The target is the ElaA protein from Reichenbachiella.

Target sequence: MEIQIKKFHQLSPDQLYQILKLRVDVFVVEQNCPYPELDNSDQSAEHFFVEKDGVPKAYLRLNVSNENKAKISRVVTASDFRGKSASRKLIEKALEISKNQEEIKSVVLQAQDYLTDFYASFGFEKTSDVYLEDGIPHVDMGKQMNRE

Starting minibinder: SIEEKNNIVLAVYFMLFNMALKKAKEVAAKYGPDSPEGKRHQKYADKNFANTLEFILKYGKGALADYVLKRLKEAAEKDPSLKKAMEEVLAKQ

Structure prediction before any mutation:
Amino acid sequence: MEIQIKKFHQLSPDQLYQILKLRVDVFVVEQNCPYPELDNSDQSAEHFFVEKDGVPKAYLRLNVSNENKAKISRVVTASDFRGKSASRKLIEKALEISKNQEEIKSVVLQAQDYLTDFYASFGFEKTSDVYLEDGIPHVDMGKQMNRE
Amino acid sequence: SIEEKNNIVLAVYFMLFNMALKKAKEVAAKYGPDSPEGKRHQKYADKNFANTLEFILKYGKGALADYVLKRLKEAAEKDPSLKKAMEEVLAKQ
Repeated sequence: MEIQIKKFHQLSPDQLYQILKLRVDVFVVEQNCPYPELDNSDQSAEHFFVEKDGVPKAYLRLNVSNENKAKISRVVTASDFRGKSASRKLIEKALEISKNQEEIKSVVLQAQDYLTDFYASFGFEKTSDVYLEDGIPHVDMGKQMNRE
Repeated sequence: SIEEKNNIVLAVYFMLFNMALKKAKEVAAKYGPDSPEGKRHQKYADKNFANTLEFILKYGKGALADYVLKRLKEAAEKDPSLKKAMEEVLAKQ
């Protein structure tokens, strides 16, 4: 399973279209919730994805902030590609890339509450109480990038 | 090209805004505009509107941007909450 990592300018128009379609199909259409899936963060992000037959099937987005944090967001796998550990491999790769950049002190994400054990398996820890977003329980999680 | 990618992004923004606005009107009709659900979905429509307009102002060029901007202005004429969102975005310029 080959992981591609591309900045926005390195994406082909087809790759960009297919990535956005995957995110919208899962987060907006499947969940029947028209929250702001596009948030103007894609242009400055690194895009991590796995393709099958030239089509992105699993994806996440990594943004580095001014606070020495990298944020993982938009973790998604196409329904016909689930059960292949693709999201796990993408998260492991994002953590590897973050560890190699000294300015990144921590990696953070917002998790649906039912996925906290999944993210904990990578060393993420809860950093907030459970809160509702769109009626769905969420929690903030973070992992410190230990060096030396 | 960067123009092609920006047009793809803009088309997706516009689609998401139209979906959010449609959902907001359906929820307001069903539960009332002042209900928690009505307020939440109007906030989503307002946010999608603002994000789309901000994208146009920063990156928008050409016929698609002109078309979407026209449609956003028309929507704001009919929806006071969207009009307020438009004014807030423009005030940041």

Every structure and every statement about binding here comes from computation, not from measurements at the bench.

## Variant 1: L16→I

The first substitution was L16→I in the binder's first helix, where the leucine rested against the target's V24, V28 and L38. Predicted affinity was about the same, and the starting design remained the running best. Isoleucine only grazed target residues V24, P34, Y35, E37 and L38. A hydrocarbon side chain of the same size apparently suited this greasy patch even with a looser fit.

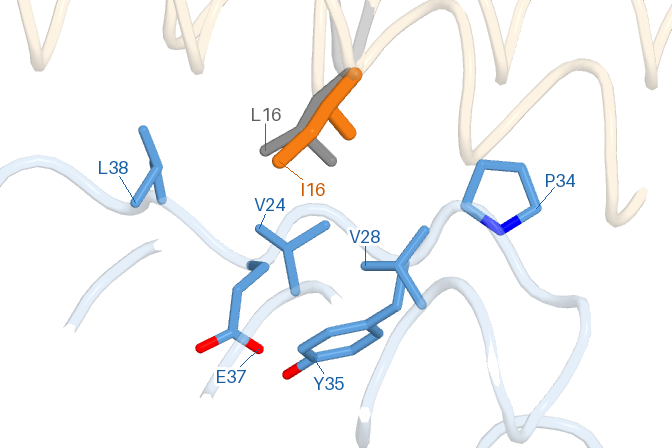
L16→I, with the old side chain in gray, the new one in orange, and target residues including V24, V28 and L38 in blue. In every panel, a dashed line is a polar contact in that particular model; a bond that most other predictions lack is treated as absent in the text.

## Variant 2: L16→N

L16→N put a polar amide in place of that same binder leucine, which lay on the target's V24, V28 and L38. Predicted affinity was lower, and the substitution was dropped. The binder could no longer be placed on the target with confidence. Asparagine resembles leucine in shape, but these nonpolar side chains offer it no hydrogen-bond partners. Together with the isoleucine result, this suggests that the position needs to be hydrophobic.

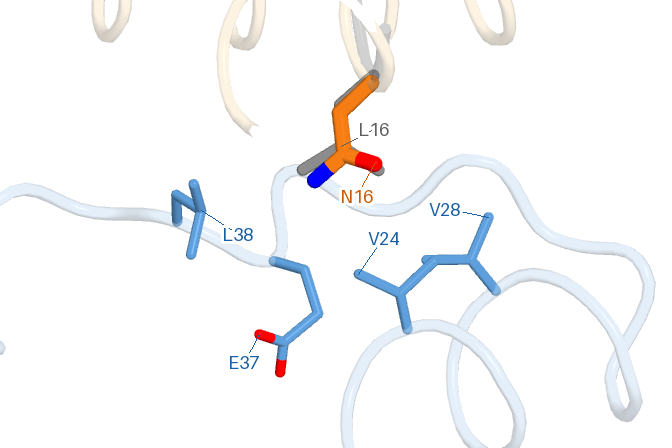
L16→N beside the target's V24, V28, E37 and L38.

## Variant 3: Y44→N

In the binder's second helix, Y44 leaned on the target's C33 and D134 and hydrogen-bonded to the latter. Y44→N left predicted affinity essentially unchanged and was not kept. Asparagine preserved the hydrogen bond to D134, and binder R40 added one to that residue's backbone. These polar links may have made up for losing the ring.

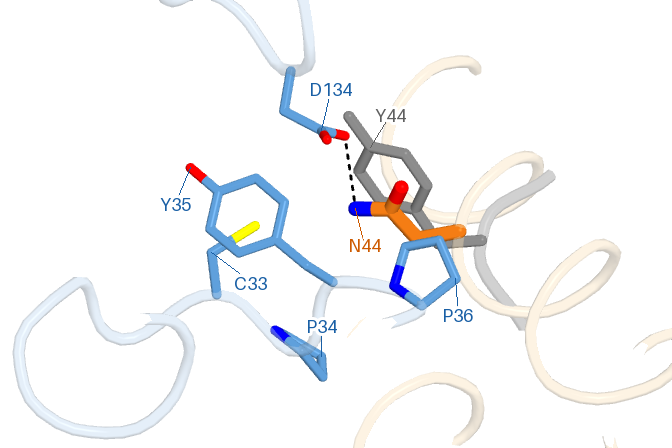
Y44→N with target residues C33 through P36 and D134.

## Variant 4: R40→A

R40→A trimmed a binder arginine that lay against the target's D134 down to a methyl group. Predicted affinity held level, so the running best stood. Alanine made no lasting contact with the target. An arginine beside an aspartate can look important, but this one seems to have contributed little.

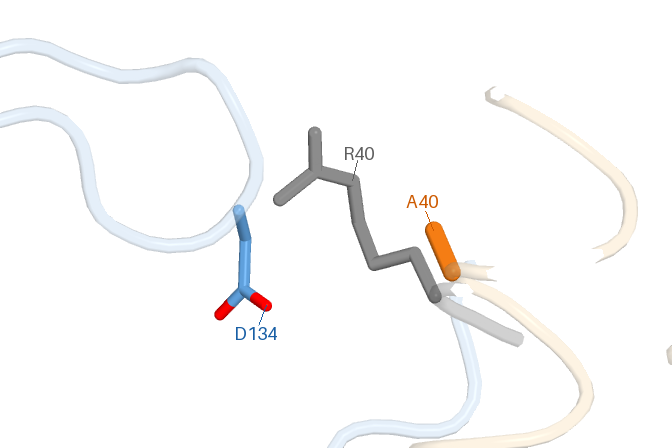
R40→A near the target's D134.

## Variant 5: I8→A

Binder I8, in the first helix, nestled against P13, L16 and Y17 on a target helix. With I8→A, predicted affinity was lower, and isoleucine stayed. The variant had no reliable modelled position on the target. Alanine is probably too short to cover this nonpolar surface, which would cost the first helix an anchor.

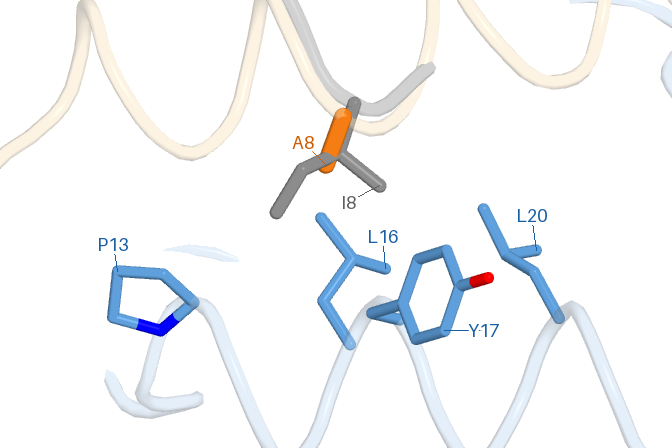
I8→A facing the target's P13, L16, Y17 and L20.

## Variant 6: K5→L

K5→L replaced a binder lysine that touched the target's F8, P13 and L16 and hydrogen-bonded to the backbone of its F8, H9 and L11. Predicted affinity was higher, and this variant became the running best. Leucine gave up the hydrogen bonds and settled against F8, H9, P13 and L16. One possible reason is that holding lysine's charged tip against this largely nonpolar patch cost more than its hydrogen bonds repaid.

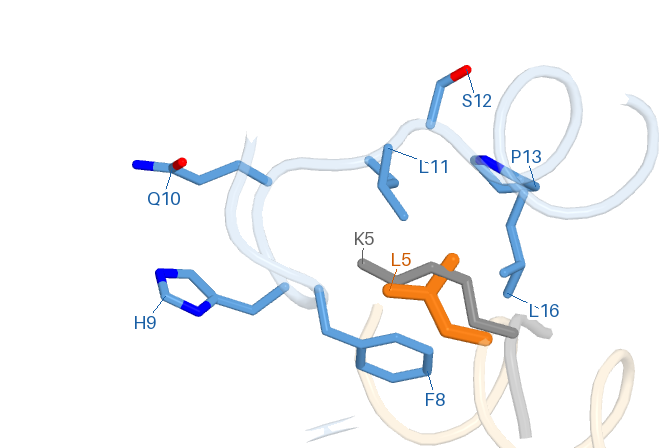
K5→L with the target's F8 through P13 and L16.

## Variant 7: E54→Q

E54→Q removed the charge from a residue in the binder's second helix that only brushed the target's N40. There was no real change in predicted affinity, and glutamate was retained. Glutamine was just as peripheral, while elsewhere binder V9 picked up a contact with target L16. The charge at this edge position appeared to matter little.

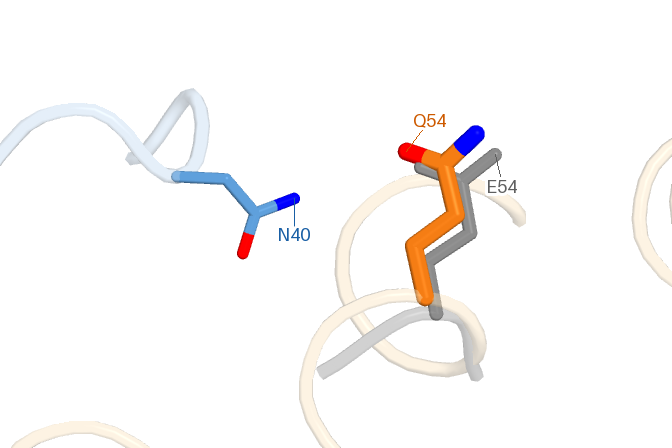
E54→Q next to the target's N40.

## Variant 8: E4→D

Near the start of the binder's first helix, E4 rested on the target's P13. E4→D gave a similar predicted affinity and was set aside. Aspartate, one carbon shorter, only just reached the proline, suggesting that the original contact carried little weight.

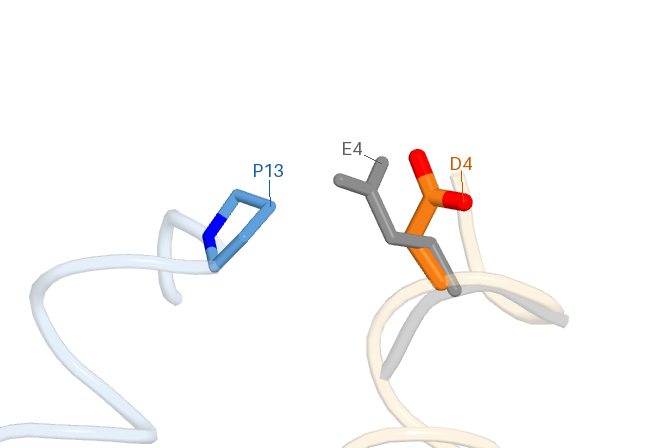
E4→D alongside the target's P13.

## Variant 9: L21→E and F55→N

This variant paired L21→E with F55→N. Binder L21, in the first helix, had no persistent target contact, while F55, in the second, lay against the target's Q43. Predicted affinity was higher, and both substitutions entered the running best.

E21 also stayed clear of the target, but N55 hydrogen-bonded to target N40. Elsewhere, binder N6 formed a hydrogen bond to target Q43, binder V9 met target L16, and binder K43 made a salt bridge with target D134. An amide plausibly suits the polar loop around N40, but the two substitutions arrived together, so neither can be given the credit.

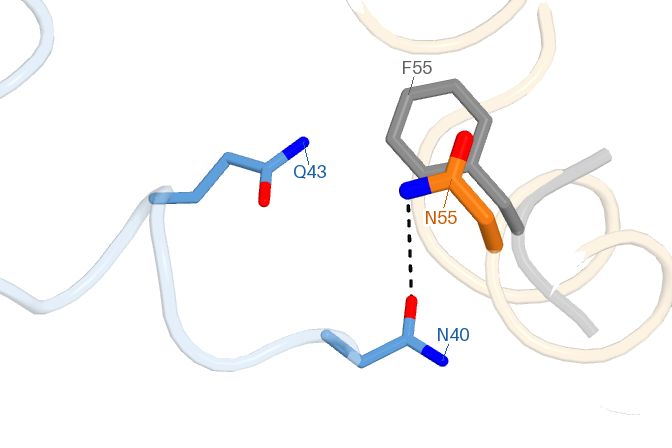
F55→N with the target's N40 and Q43.

## Variant 10: H41→N

H41, in the binder's second helix, sat against P34 in a target loop. H41→N produced a higher predicted affinity and was carried forward. Asparagine itself hardly reached P34, but its neighbors gained contacts: binder K23 hydrogen-bonded to the backbone of target N32, binder R40 lay against D134, and binder Y44 reached P36. The smaller side chain may have let the surrounding residues fit the loop more closely.

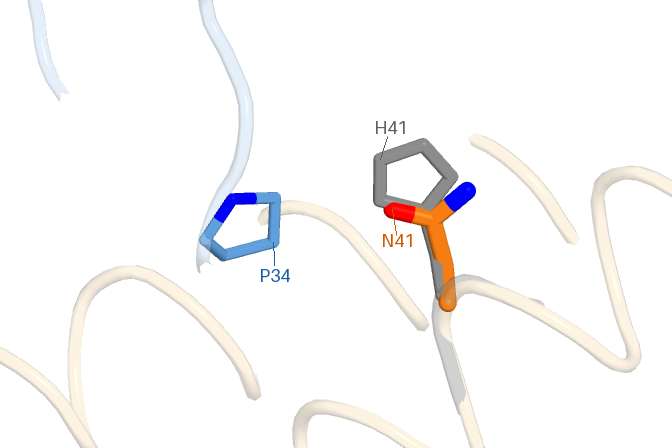
H41→N beside the target's P34.

## Variant 11: Y13→Q

Binder Y13, in the first helix, pressed against the target's L38 and hydrogen-bonded to its N40, including the backbone. With Y13→Q, predicted affinity was higher, making this the running best.

Glutamine still touched L38 and bonded to N40, and it now formed a hydrogen bond to the backbone of L38. A slim, flexible amide may match this loop's exposed backbone better than a rigid ring. The contacts explain the result only in part, since binder E54 and N55 lost hydrogen bonds to N40 and binder V9 lost touch with target L16.

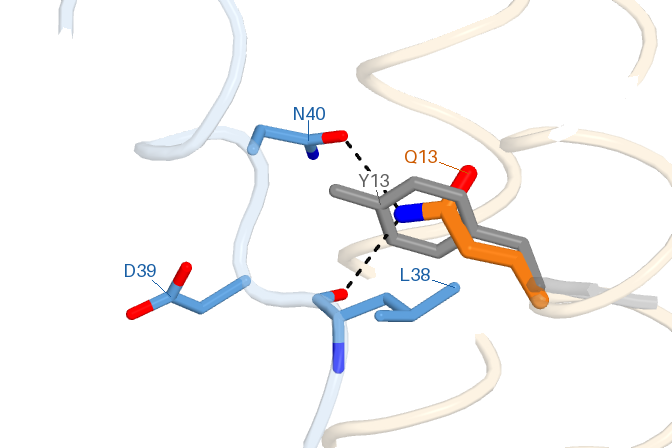
Y13→Q with the target's L38, D39 and N40.

## Variant 12: A20→K and Y44→V

A20→K and Y44→V changed one residue in each of the binder's first two helices. A20 sat against the target's P34, and Y44 by now stretched along target residues C33 through P36 and touched D134, to which it also hydrogen-bonded. Predicted affinity came out lower, and neither substitution was kept.

K20 merely skimmed the target's V28, N32 and C33, and V44 had only a faint contact with P34. Binder L16 lost target V28, and binder K23 lost both P34 and its bond to the N32 backbone. Lysine may have crowded a spot suited to alanine, while valine could not supply the hydrogen bond that both tyrosine and asparagine had made. Either or both could be responsible.

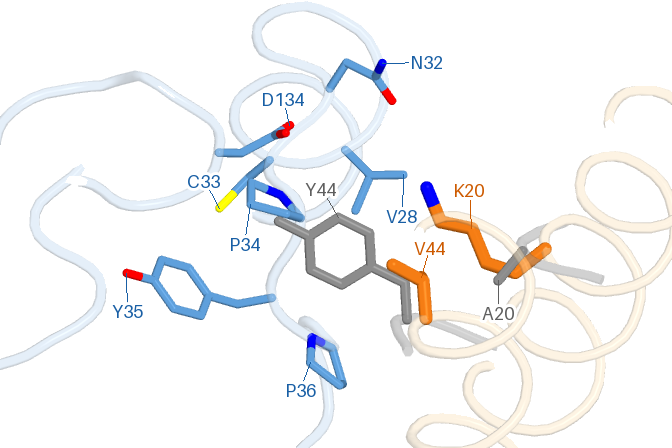
Y44→V and A20→K around the target's V28, N32 through P36, and D134.

## Variant 13: V9→I and N55→F

V9→I enlarged a binder residue that touched the target's F8, and N55→F restored phenylalanine where asparagine now only grazed the target's N40 and Q43. Predicted affinity was comparable, leaving the running best in place. I9 reached target L16 as well as F8, and F55 lay against N40. The two effects could have canceled, or both could have been small. Either way, asparagine at binder position 55 did not look essential.

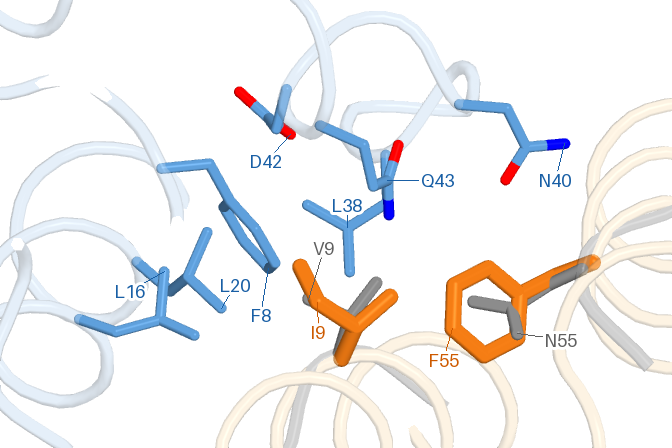
V9→I and N55→F with target residues including F8, L16, N40 and Q43.

## Variant 14: R40→K

R40→K exchanged one positive side chain for another where the binder met the target's D134. Predicted affinity stayed about level, and arginine remained. Lysine made the same contact, and the result agreed with the tolerance this position had shown for alanine.

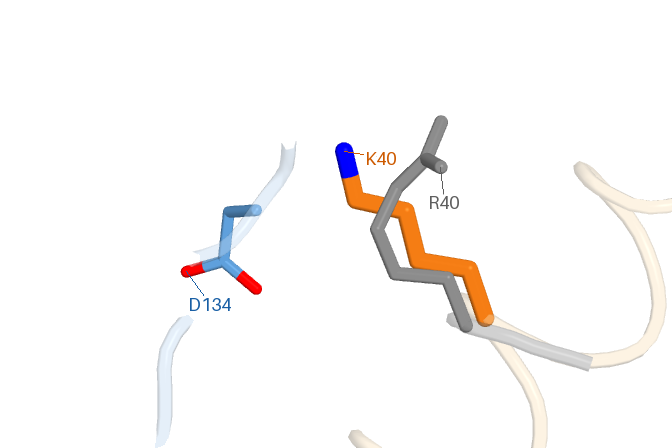
R40→K next to the target's D134.

## Variant 15: L5→E

L5→E introduced an acid where the binder's leucine touched the target's F8, H9, P13 and L16. Predicted affinity was much the same, so leucine stayed. Glutamate kept the contacts with F8, P13 and L16, presumably through the carbon portion of its side chain. The earlier gain at this position may therefore have owed more to removing lysine than to adding a hydrophobic residue.

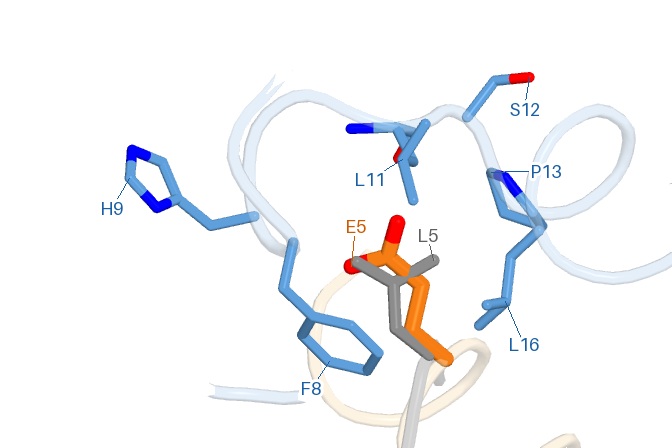
L5→E with target residues including F8, H9, P13 and L16.

## Variant 16: R40→H

R40→H placed histidine where the binder's arginine rested against the target's D134. The variant matched the running best in predicted affinity and was not adopted. Histidine both touched D134 and hydrogen-bonded to it. As alanine had also served here, interactions from this position probably added little.

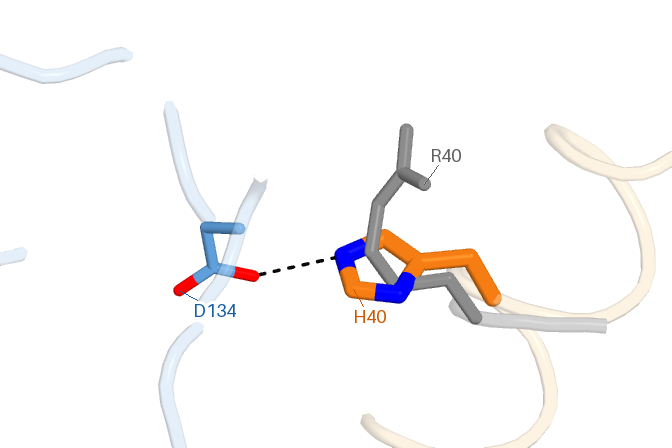
R40→H beside the target's D134.

## The final design

The best design overall was variant 11, which carried K5→L, Y13→Q, L21→E, H41→N and F55→N. Its predicted affinity was far higher than that of the starting design, and its interface was modelled with confidence.

Final sequence: SIEELNNIVLAVQFMLFNMAEKKAKEVAAKYGPDSPEGKRNQKYADKNFANTLENILKYGKGALADYVLKRLKEAAEKDPSLKKAMEEVLAKQ

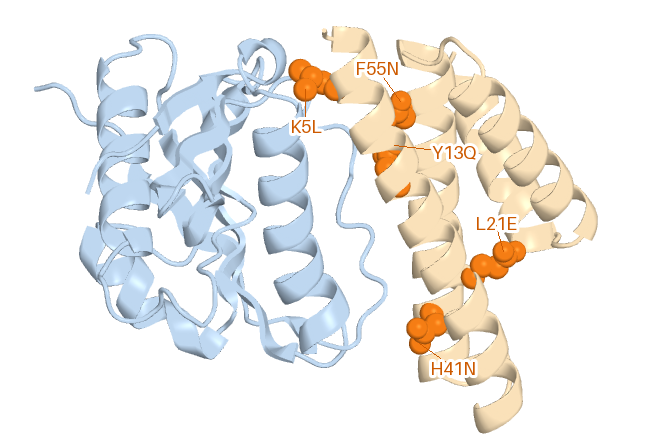
The final complex, with the target in pale blue, the binder in pale orange, and side chains that differ from the start as orange spheres.

## What this target wants

The predictions favor nonpolar anchors along the binder's first helix. Position 8 needs enough bulk to cover the target's P13 and L16, and position 16 needs a hydrophobic side chain, such as leucine or isoleucine, near the target's V24 and V28. Alanine at the former and asparagine at the latter are the clearest things to avoid. At binder position 5, facing the target's F8 and P13, leucine was favored over lysine, and glutamate did about as well as leucine.

Along the target loop from N32 to N40, the predictions favor side chains that can hydrogen-bond, often to the backbone. Glutamine was preferred to tyrosine at binder position 13, and asparagine to histidine at position 41. Binder K23, N48 and N51 also bonded to this backbone in the final model, though they were never varied. Position 44 accepted tyrosine or asparagine, both of which bonded to target D134, while valine there combined with lysine at position 20 is best avoided.

Binder E21 and N55 were favored as a pair, with their separate contributions unresolved. Binder positions 4, 40 and 54 tolerated every substitution tried, and extra contacts there should not be assumed to raise predicted affinity.